Substitutions in an antibody Fv against a TNT 1-94 Pol polyprotein

The target is the retrovirus-related Pol polyprotein from transposon TNT 1-94 of Lithospermum erythrorhizon, possibly a single domain of it.

Target sequence: MGGKSLKVENFTRRNSFSLWQIKVRALLKREGFWTPLLKPAPNPEPENMAHSMLLLSLEDDIIAEVSEQDIVAELWCKLENLYMTKSLTNKLILKQRLFGLRM

Starting Fv (numbered sequentially along each chain; residues marked VH or VL are the binder's, all others the target's): VH: QVQLQQSGDDLVKPGASVKLSCKASGYTFTSYNMDWIKQRPGQGLEWIGRIRPYNGKIYYNEIFKGKATLTVDISSSTAYIQLSSLSSEDSAVYFCARGDRRRPSFDYWGQGTSVTVSS VL: DIQMTQSPASLSASVGETVTITCRTSGDPFPPIAWYQQKQGKSPQLLVYNAEFLEDGVPSRFSGSGSVTQYTLKISSLQPEDFGNYYCQHKTYSSITFGGGTKVEIK

Computed backbone of the complex, before any changes:
């Protein structure tokens, strides 16, 4: 991929959802599309772009499971519901790796 | 101006059923979810379920499956909850609340309907 | 499902004081949690969504913060109209969980 354009390996049933999600969140933040998931604006284009970026980061059989989620926040929540490990310890370890302790 | 107007309070007998309504106005009814929340006297909030008017999908809290049935009438912009086989544990205030698909919160609530199940 | 533990269960404070209500979660919710106020005999009202964004029309003395497993609602300079119950809430794709609530009493 060229200079400022970053690509995340697709999520598959064979790789880590948690690591994929960390990388996709970083990509969305870098490209300016994370905020649309949290604070929607009247112009939906950034949300639509974020949705497309997220959908296209999934392997085809996963896309087939979540194709009805046409709003990026719903897509994110559905993927977590289907694939996120529910263990508190795992979530805390991964968050500490991604965000570090705040001082 | 968004409003959710709920039906009046009910006094009902054990074993009966009751159907409560929530009439929406001031917005496009099919653009938002409708959720129902139970609050027993002096207690907290308990989510019953969600109905999505735009596609008819319904999600229930597991403990309310078989107790609650959610429906909508799109032509009248009205959501309904039917509560069956009423017992004293069903005596509560029932709220409808509008759910934003894009923002995960309940920005408007109905005034609540009190259901009292007499012994 | 994410469990919500809200603390304290009740508190008493004087007008003008600053109070803090905490919601601890068993996981890392997305979307981040929301906060509601419920005055005696009334329906709940949204105060804060996605942990930190103030709903339109809510006074600026309310603020939300936190992340991962610990979230905070702060009420600066308490007013007489602020007494009531406060609830945190997590919404998943298909389910909703509320915290147990915090009763705020004004002295």

All structures and binding effects here are computed predictions, not measurements.

Trial 1. Q: In the starting design, VL F30 lies against target W34, L37, L38, W76 and C77, VL P31 against C77, and VL F53 against L38 and K39. What does VL F30H + P31I + F53V do? A: Predicted affinity decreases sharply, and no reliable binding mode emerges. Hydrophobic packing probably suffers, though no single substitution can be blamed. The starting design remains the current lead.

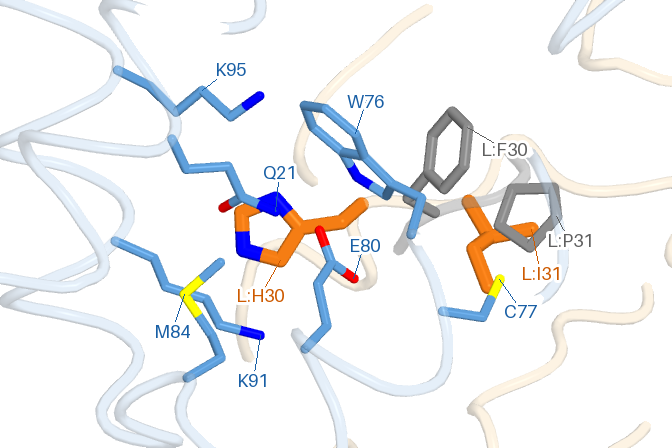
VL F30H + P31I overlaid on the earlier pose near target W76, C77 and E80, with old side chains gray, new ones orange and target residues blue. These views use one predicted model apiece and draw its polar contacts as dashes; the description keeps to bonds found in a majority of the models.

Trial 2. Q: VL G27 and VL S94 only graze L88 and N81 respectively, while VL N50 packs against L38 and hydrogen-bonds to its backbone. How does VL G27N + N50D + S94V fare? A: It is a far poorer predicted binder, with no dependable placement on the target, and is dropped. One possible cause is that aspartate, unlike asparagine, has no side-chain hydrogen to donate to a backbone carbonyl.

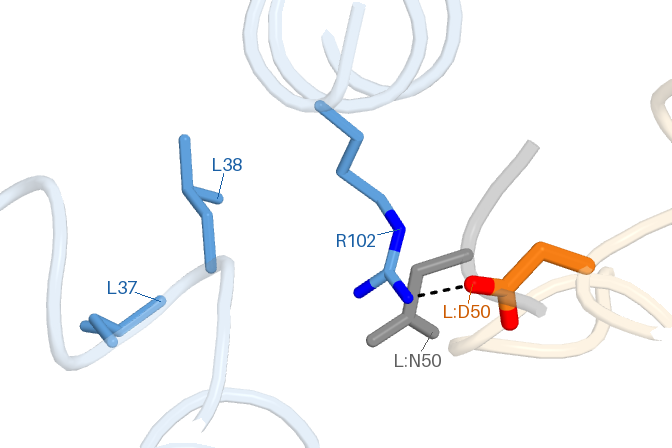
VL N50D beside target L37 and L38.

Trial 3. Q: VH P104, in CDR-H3, makes no lasting contact with the target. What follows from VH P104F? A: Computed binding goes up, and this becomes the current lead. The new ring rests on A73, E74 and C77, probably covering helix surface that proline left unused.

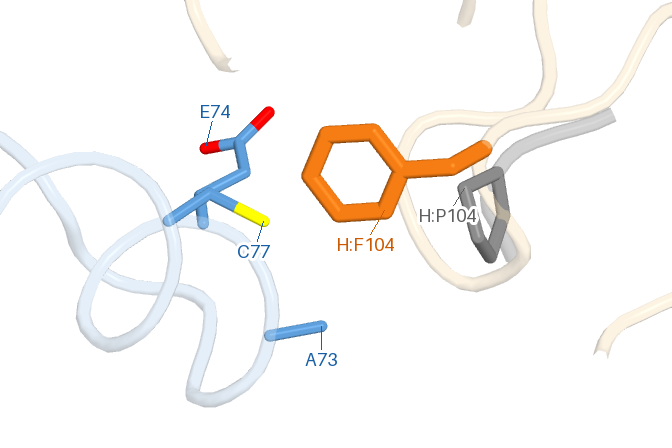
VH P104F with target A73, E74 and C77, the old binder overlaid on the new pose.

Trial 4. Q: VH R103 touches P40, VL F30 covers the hydrophobic patch around W34 and W76, and VL P32 touches L38. What happens with VH R103I + VL F30D + VL P32F? A: Predicted affinity increases, and all three substitutions are carried forward. The pose shifts: VL F32 now packs against L37, L38, W76 and C77, and VL P31 reaches W34 and L38. VL D30 forms a salt bridge with R25 and hydrogen-bonds to W76, though it sits near the like-charged E80. VH I103 keeps the P40 contact. The likely explanation is that a ring at VL 32 takes over the patch, freeing VL 30 for polar contacts, but the effects are not separated.

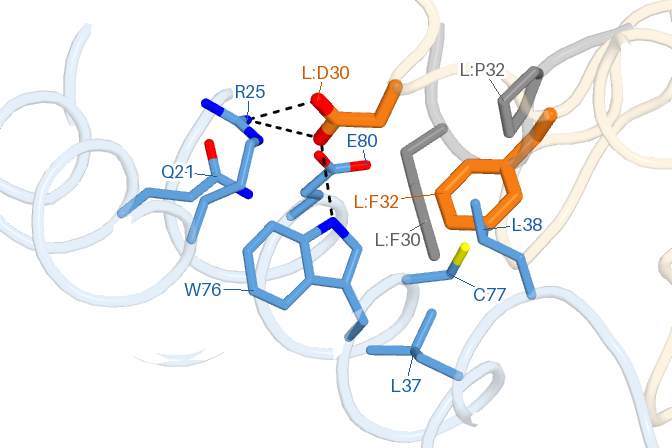
VL F30D + P32F among target R25, L37, L38, W76, C77 and E80.

Trial 5. Q: VH S105, VH F106, VL P29 and VL K91 all lack steady target contacts. What is the effect of VH S105Q + VH F106D + VL P29V + VL K91P? A: The variant is a better predicted binder and becomes the current lead. None of the new residues engages the target steadily either. VL D30 gains a hydrogen bond from its backbone to R25, loses its bond to W76 and is no longer close to E80, while VH F104 leaves A73. Altered loop shape may be responsible, but the contacts do not clearly explain the gain.

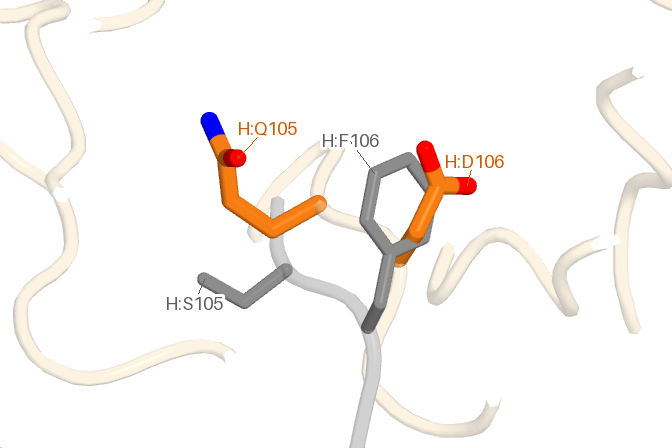
VH S105Q + F106D, with no target residue near enough to show.

Trial 6. Q: VH Y59 brushes K78, VH I103 sits on P40, and the VL D30 backbone bonds to R25. How does VH Y59L + VH I103V + VL D30E compare? A: Computed binding goes down, so the current lead stays. VH V103 still meets P40, but VH L59 has no steady contact, VL E30 only skims R25, and VL F53 loses its contact with T35. The longer acid may fit less well beside R25, although it is not tested alone.

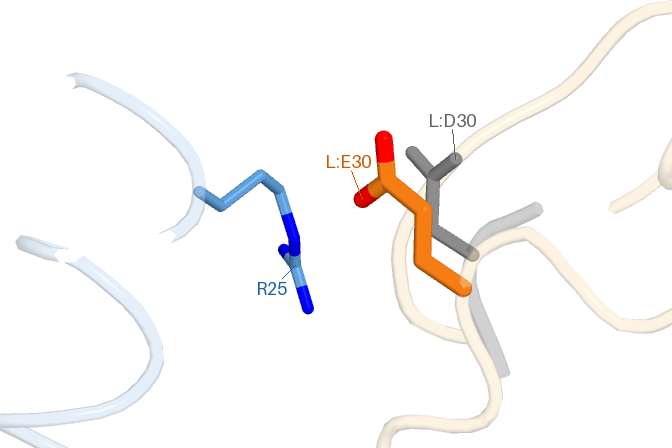
VL D30E next to target R25.

Trial 7. Q: VL F32 packs against L38 and W76. What does VL F32L do? A: Predicted affinity decreases steeply, and phenylalanine is retained. Leucine makes only glancing contact with W76, C77 and E80. Hydrophobicity alone appears insufficient here: spanning L38 and W76 probably takes the broad, flat ring.

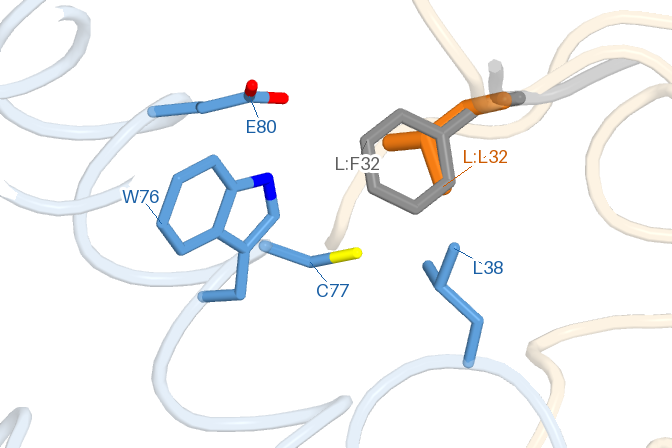
VL F32L with target L38, W76, C77 and E80.

Trial 8. Q: VL F53, in CDR-L2, lies across T35, L38 and K39. What results from VL F53P? A: Computed binding goes down a long way, and the substitution is discarded. Proline hardly reaches L38. VL Y49 also loses P40, VL D30 loses its bond to R25, and VL F32 trades L38 for L37 and A73. The ring at VL 53 seems to steady neighbouring contacts as well as making its own.

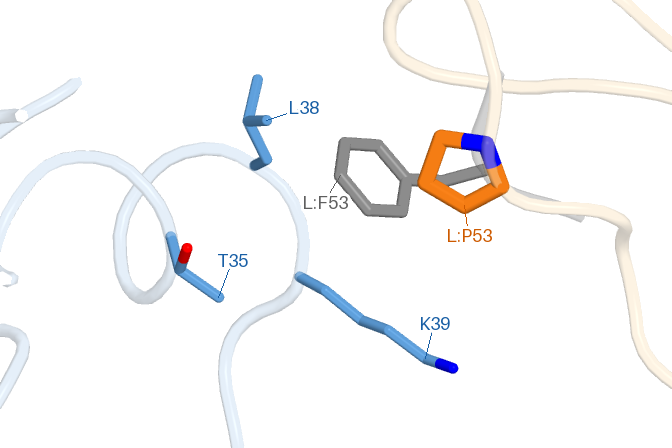
VL F53P with target T35, L38 and K39.

Trial 9. Q: VH R101 forms salt bridges with D70 and E74, VH R102 with E47, and VL D28 with target K91 and K95. VH Y59 brushes K78. What comes of VH Y59R + VH R101I + VH R102N + VL D28S? A: This is a much poorer predicted binder and is not kept. In a shifted pose, VH R59 takes over D70 and E74, VH I101 moves to P44, VH N102 bonds to the P36 backbone, and VL S28 bonds through its backbone to N81. The new contacts apparently cannot make up for the original charge pairs and the lost packing on C77 and W34.

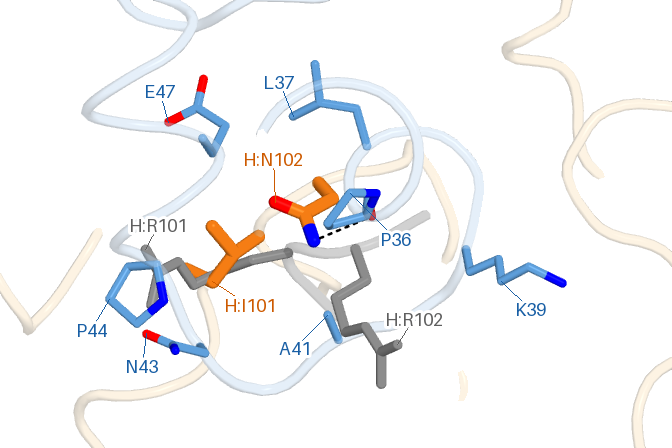
VH R101I + R102N near target P36, P44 and E47, the old binder overlaid on the new pose.

Trial 10. Q: VL F53 contacts T35, L38 and K39. How does VL F53E fare? A: Predicted affinity decreases greatly, leaving the current lead in place. Glutamate forms a salt bridge with K39 but gives up T35 and L38. VL Y49 loses P40, and VL Y93 loses Q69 and N81. A charge pair with a flexible lysine is probably a poor exchange for the ring's packing.

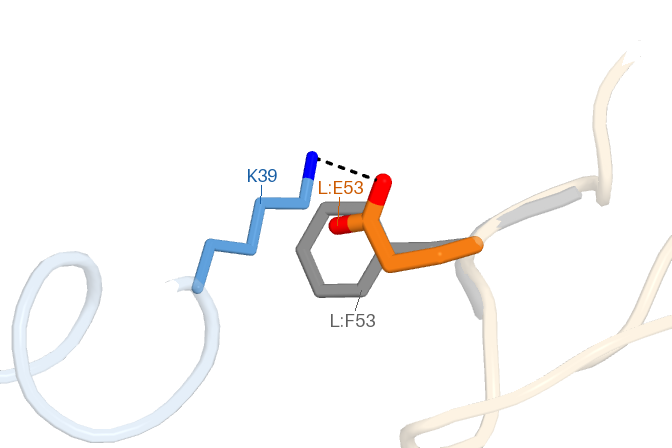
VL F53E beside target K39, the old binder overlaid on the new pose.

Trial 11. Q: VH R52 grazes E74, VH R101 and VH R102 pair with target acids and pack against I71, and VL N50 bonds to the L38 backbone. What does VH R52Y + VH R101K + VH R102V + VL N50F do? A: Computed binding goes down heavily, no trustworthy pose is found, and the set is rejected. Valine cannot pair with E47, phenylalanine lacks asparagine's hydrogen-bonding amide, and lysine may bridge D70 and E74 less well than arginine. Any of these could contribute.

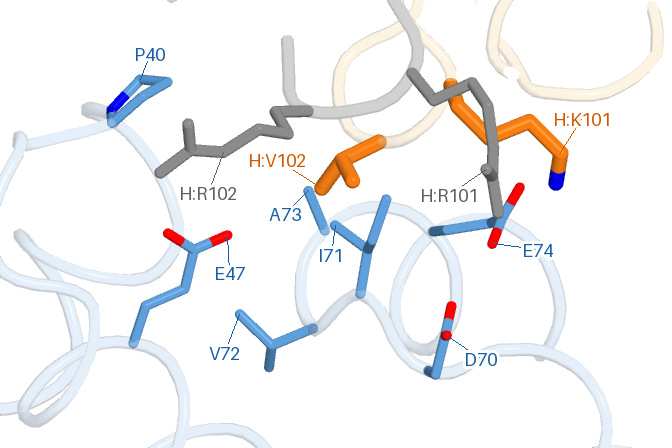
VH R101K + R102V overlaid on the earlier pose near target P40, E47, D70, I71 and E74.

Trial 12. Q: VH R102 contacts P40, I71 and E47, VH F104 rests on E74 and C77, VL N50 bonds to L38, and VL S94 now hydrogen-bonds to N81. What follows from VH R102H + VH F104N + VL N50K + VL S94A? A: The result is a far poorer predicted binder that cannot be placed reliably, so nothing is carried forward. Changing a charged anchor, a packing ring and hydrogen-bonding side chains together probably removes too much support.

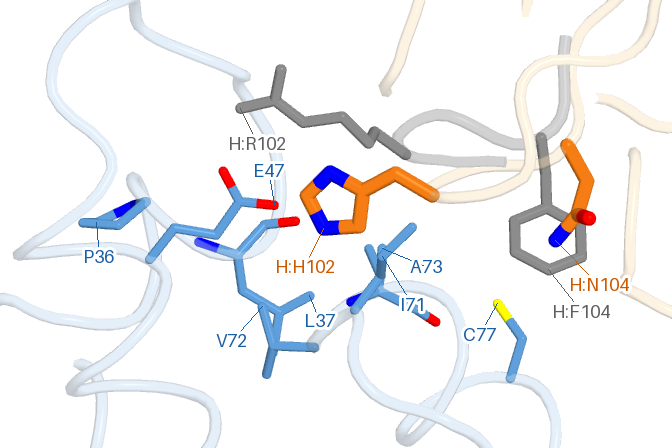
VH R102H + F104N overlaid on the earlier pose near target E47, I71, A73 and C77.

Trial 13. Q: VH Y59 brushes K78, VL D28 pairs with target K91 and K95, and VL F53 covers T35, L38 and K39. What is the effect of VH Y59F + VL D28S + VL F53Y? A: Predicted affinity decreases by a wide margin, and the current lead stands. VH F59 and VL S28 make no stable contact, while VL Y53 keeps L38 and K39 but not T35. VL F32 also loses L38, and VL Y49 loses P40. The missing salt bridges are a plausible cause, though the added hydroxyl at VL 53 may matter too.

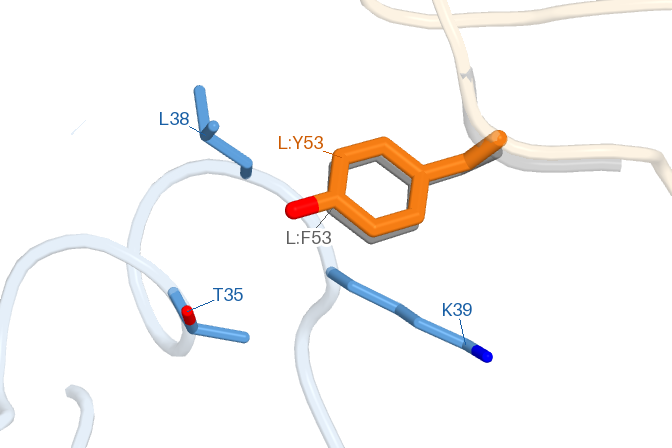
VL F53Y with target T35, L38 and K39.

Trial 14. Q: VH Y59 is marginally in touch with K78, VH I103 sits on P40, and VL S94 bonds to N81. What happens with VH Y59I + VH I103W + VL S94F? A: Computed binding goes down sharply, and these substitutions are set aside. VH W103 spreads over L37 through P40 and bonds to the L37 backbone, VL F94 packs against K78 and N81, and VH I59 has no steady contact. The pose shifts, however, pulling VH R102 off P40 and VL F32 off L38. The added bulk probably displaces more valuable contacts than it creates.

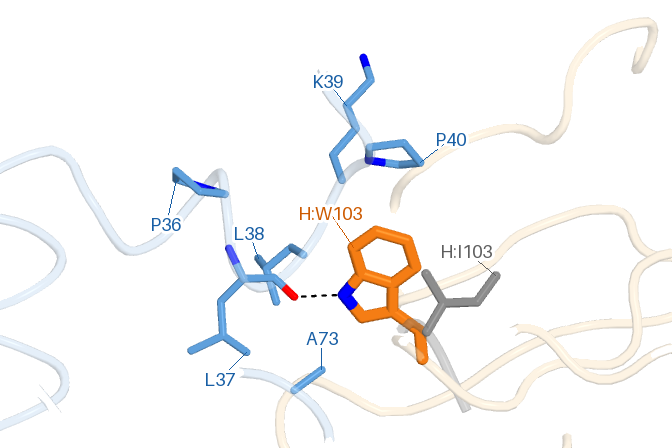
VH I103W with target L37, L38, K39 and P40.

Trial 15. Q: VH F104 rests on E74 and C77, VL D28 pairs with target K91 and K95, and VL N50 bonds to L38. VL Y93 bonds to Q69 and packs against C77, K78 and N81. How does VH F104M + VL D28Y + VL N50V + VL Y93N compare? A: It is a much poorer predicted binder and is not adopted. The pose shifts, with VH M104 on A73 and E74 and VL Y28 on E80 and M84. VL V50 touches L38 without a hydrogen bond, and VL N93 keeps Q69 but otherwise meets E74. Losing the rings over C77 and the lysine pairing likely contributes.

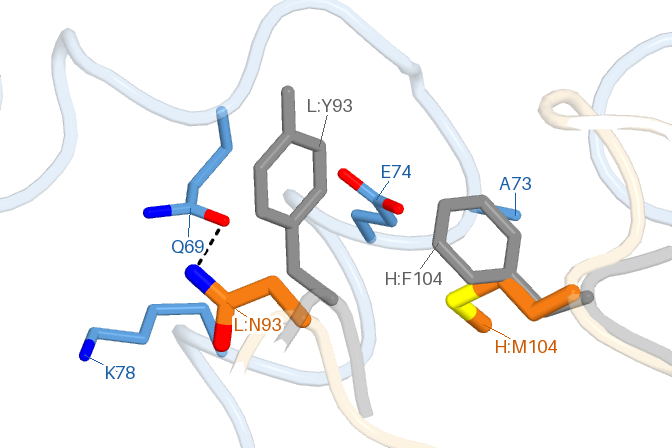
VL Y93N + VH F104M near target Q69, A73, E74 and K78, the old binder overlaid on the new pose.

The best design overall comes from trial 5 and is a far better predicted binder than the start. It carries VH R103I + P104F + S105Q + F106D and VL P29V + F30D + P32F + K91P.

Final Fv: VH: QVQLQQSGDDLVKPGASVKLSCKASGYTFTSYNMDWIKQRPGQGLEWIGRIRPYNGKIYYNEIFKGKATLTVDISSSTAYIQLSSLSSEDSAVYFCARGDRRIFQDDYWGQGTSVTVSS VL: DIQMTQSPASLSASVGETVTITCRTSGDVDPFIAWYQQKQGKSPQLLVYNAEFLEDGVPSRFSGSGSVTQYTLKISSLQPEDFGNYYCQHPTYSSITFGGGTKVEIK

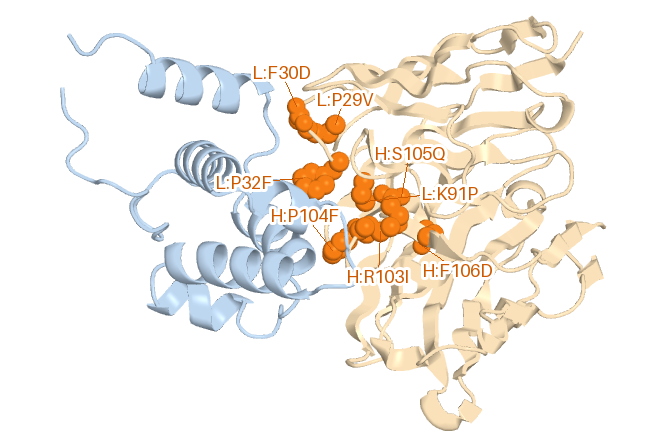
The final complex, with the target pale blue, the binder pale orange and side chains that differ from the start as orange spheres.

Against this target, the predictions favor aromatic packing flanked by matched charges. The clearest preferences, each backed by single substitutions, are for phenylalanine at VL 32 on L38 and W76, at VL 53 on T35, L38 and K39, and at VH 104 on E74 and C77. VL P31, VL Y49, VL Y93 and VH I103 extend the packing.

The polar preferences are less certain because they rest on combined substitutions. The predictions favor arginine at VH 101 for D70 and E74 and at VH 102 for E47, and aspartate at VL 28 for target K91 and K95 and at VL 30 near R25. They also favor small hydrogen-bonding side chains: VL N50 for the L38 backbone and VL S94 for N81.

They disfavor shrinking the key rings, trading VL F53 for a salt bridge, stripping the charged anchors, and adding bulk at VH 103 and VL 94 together.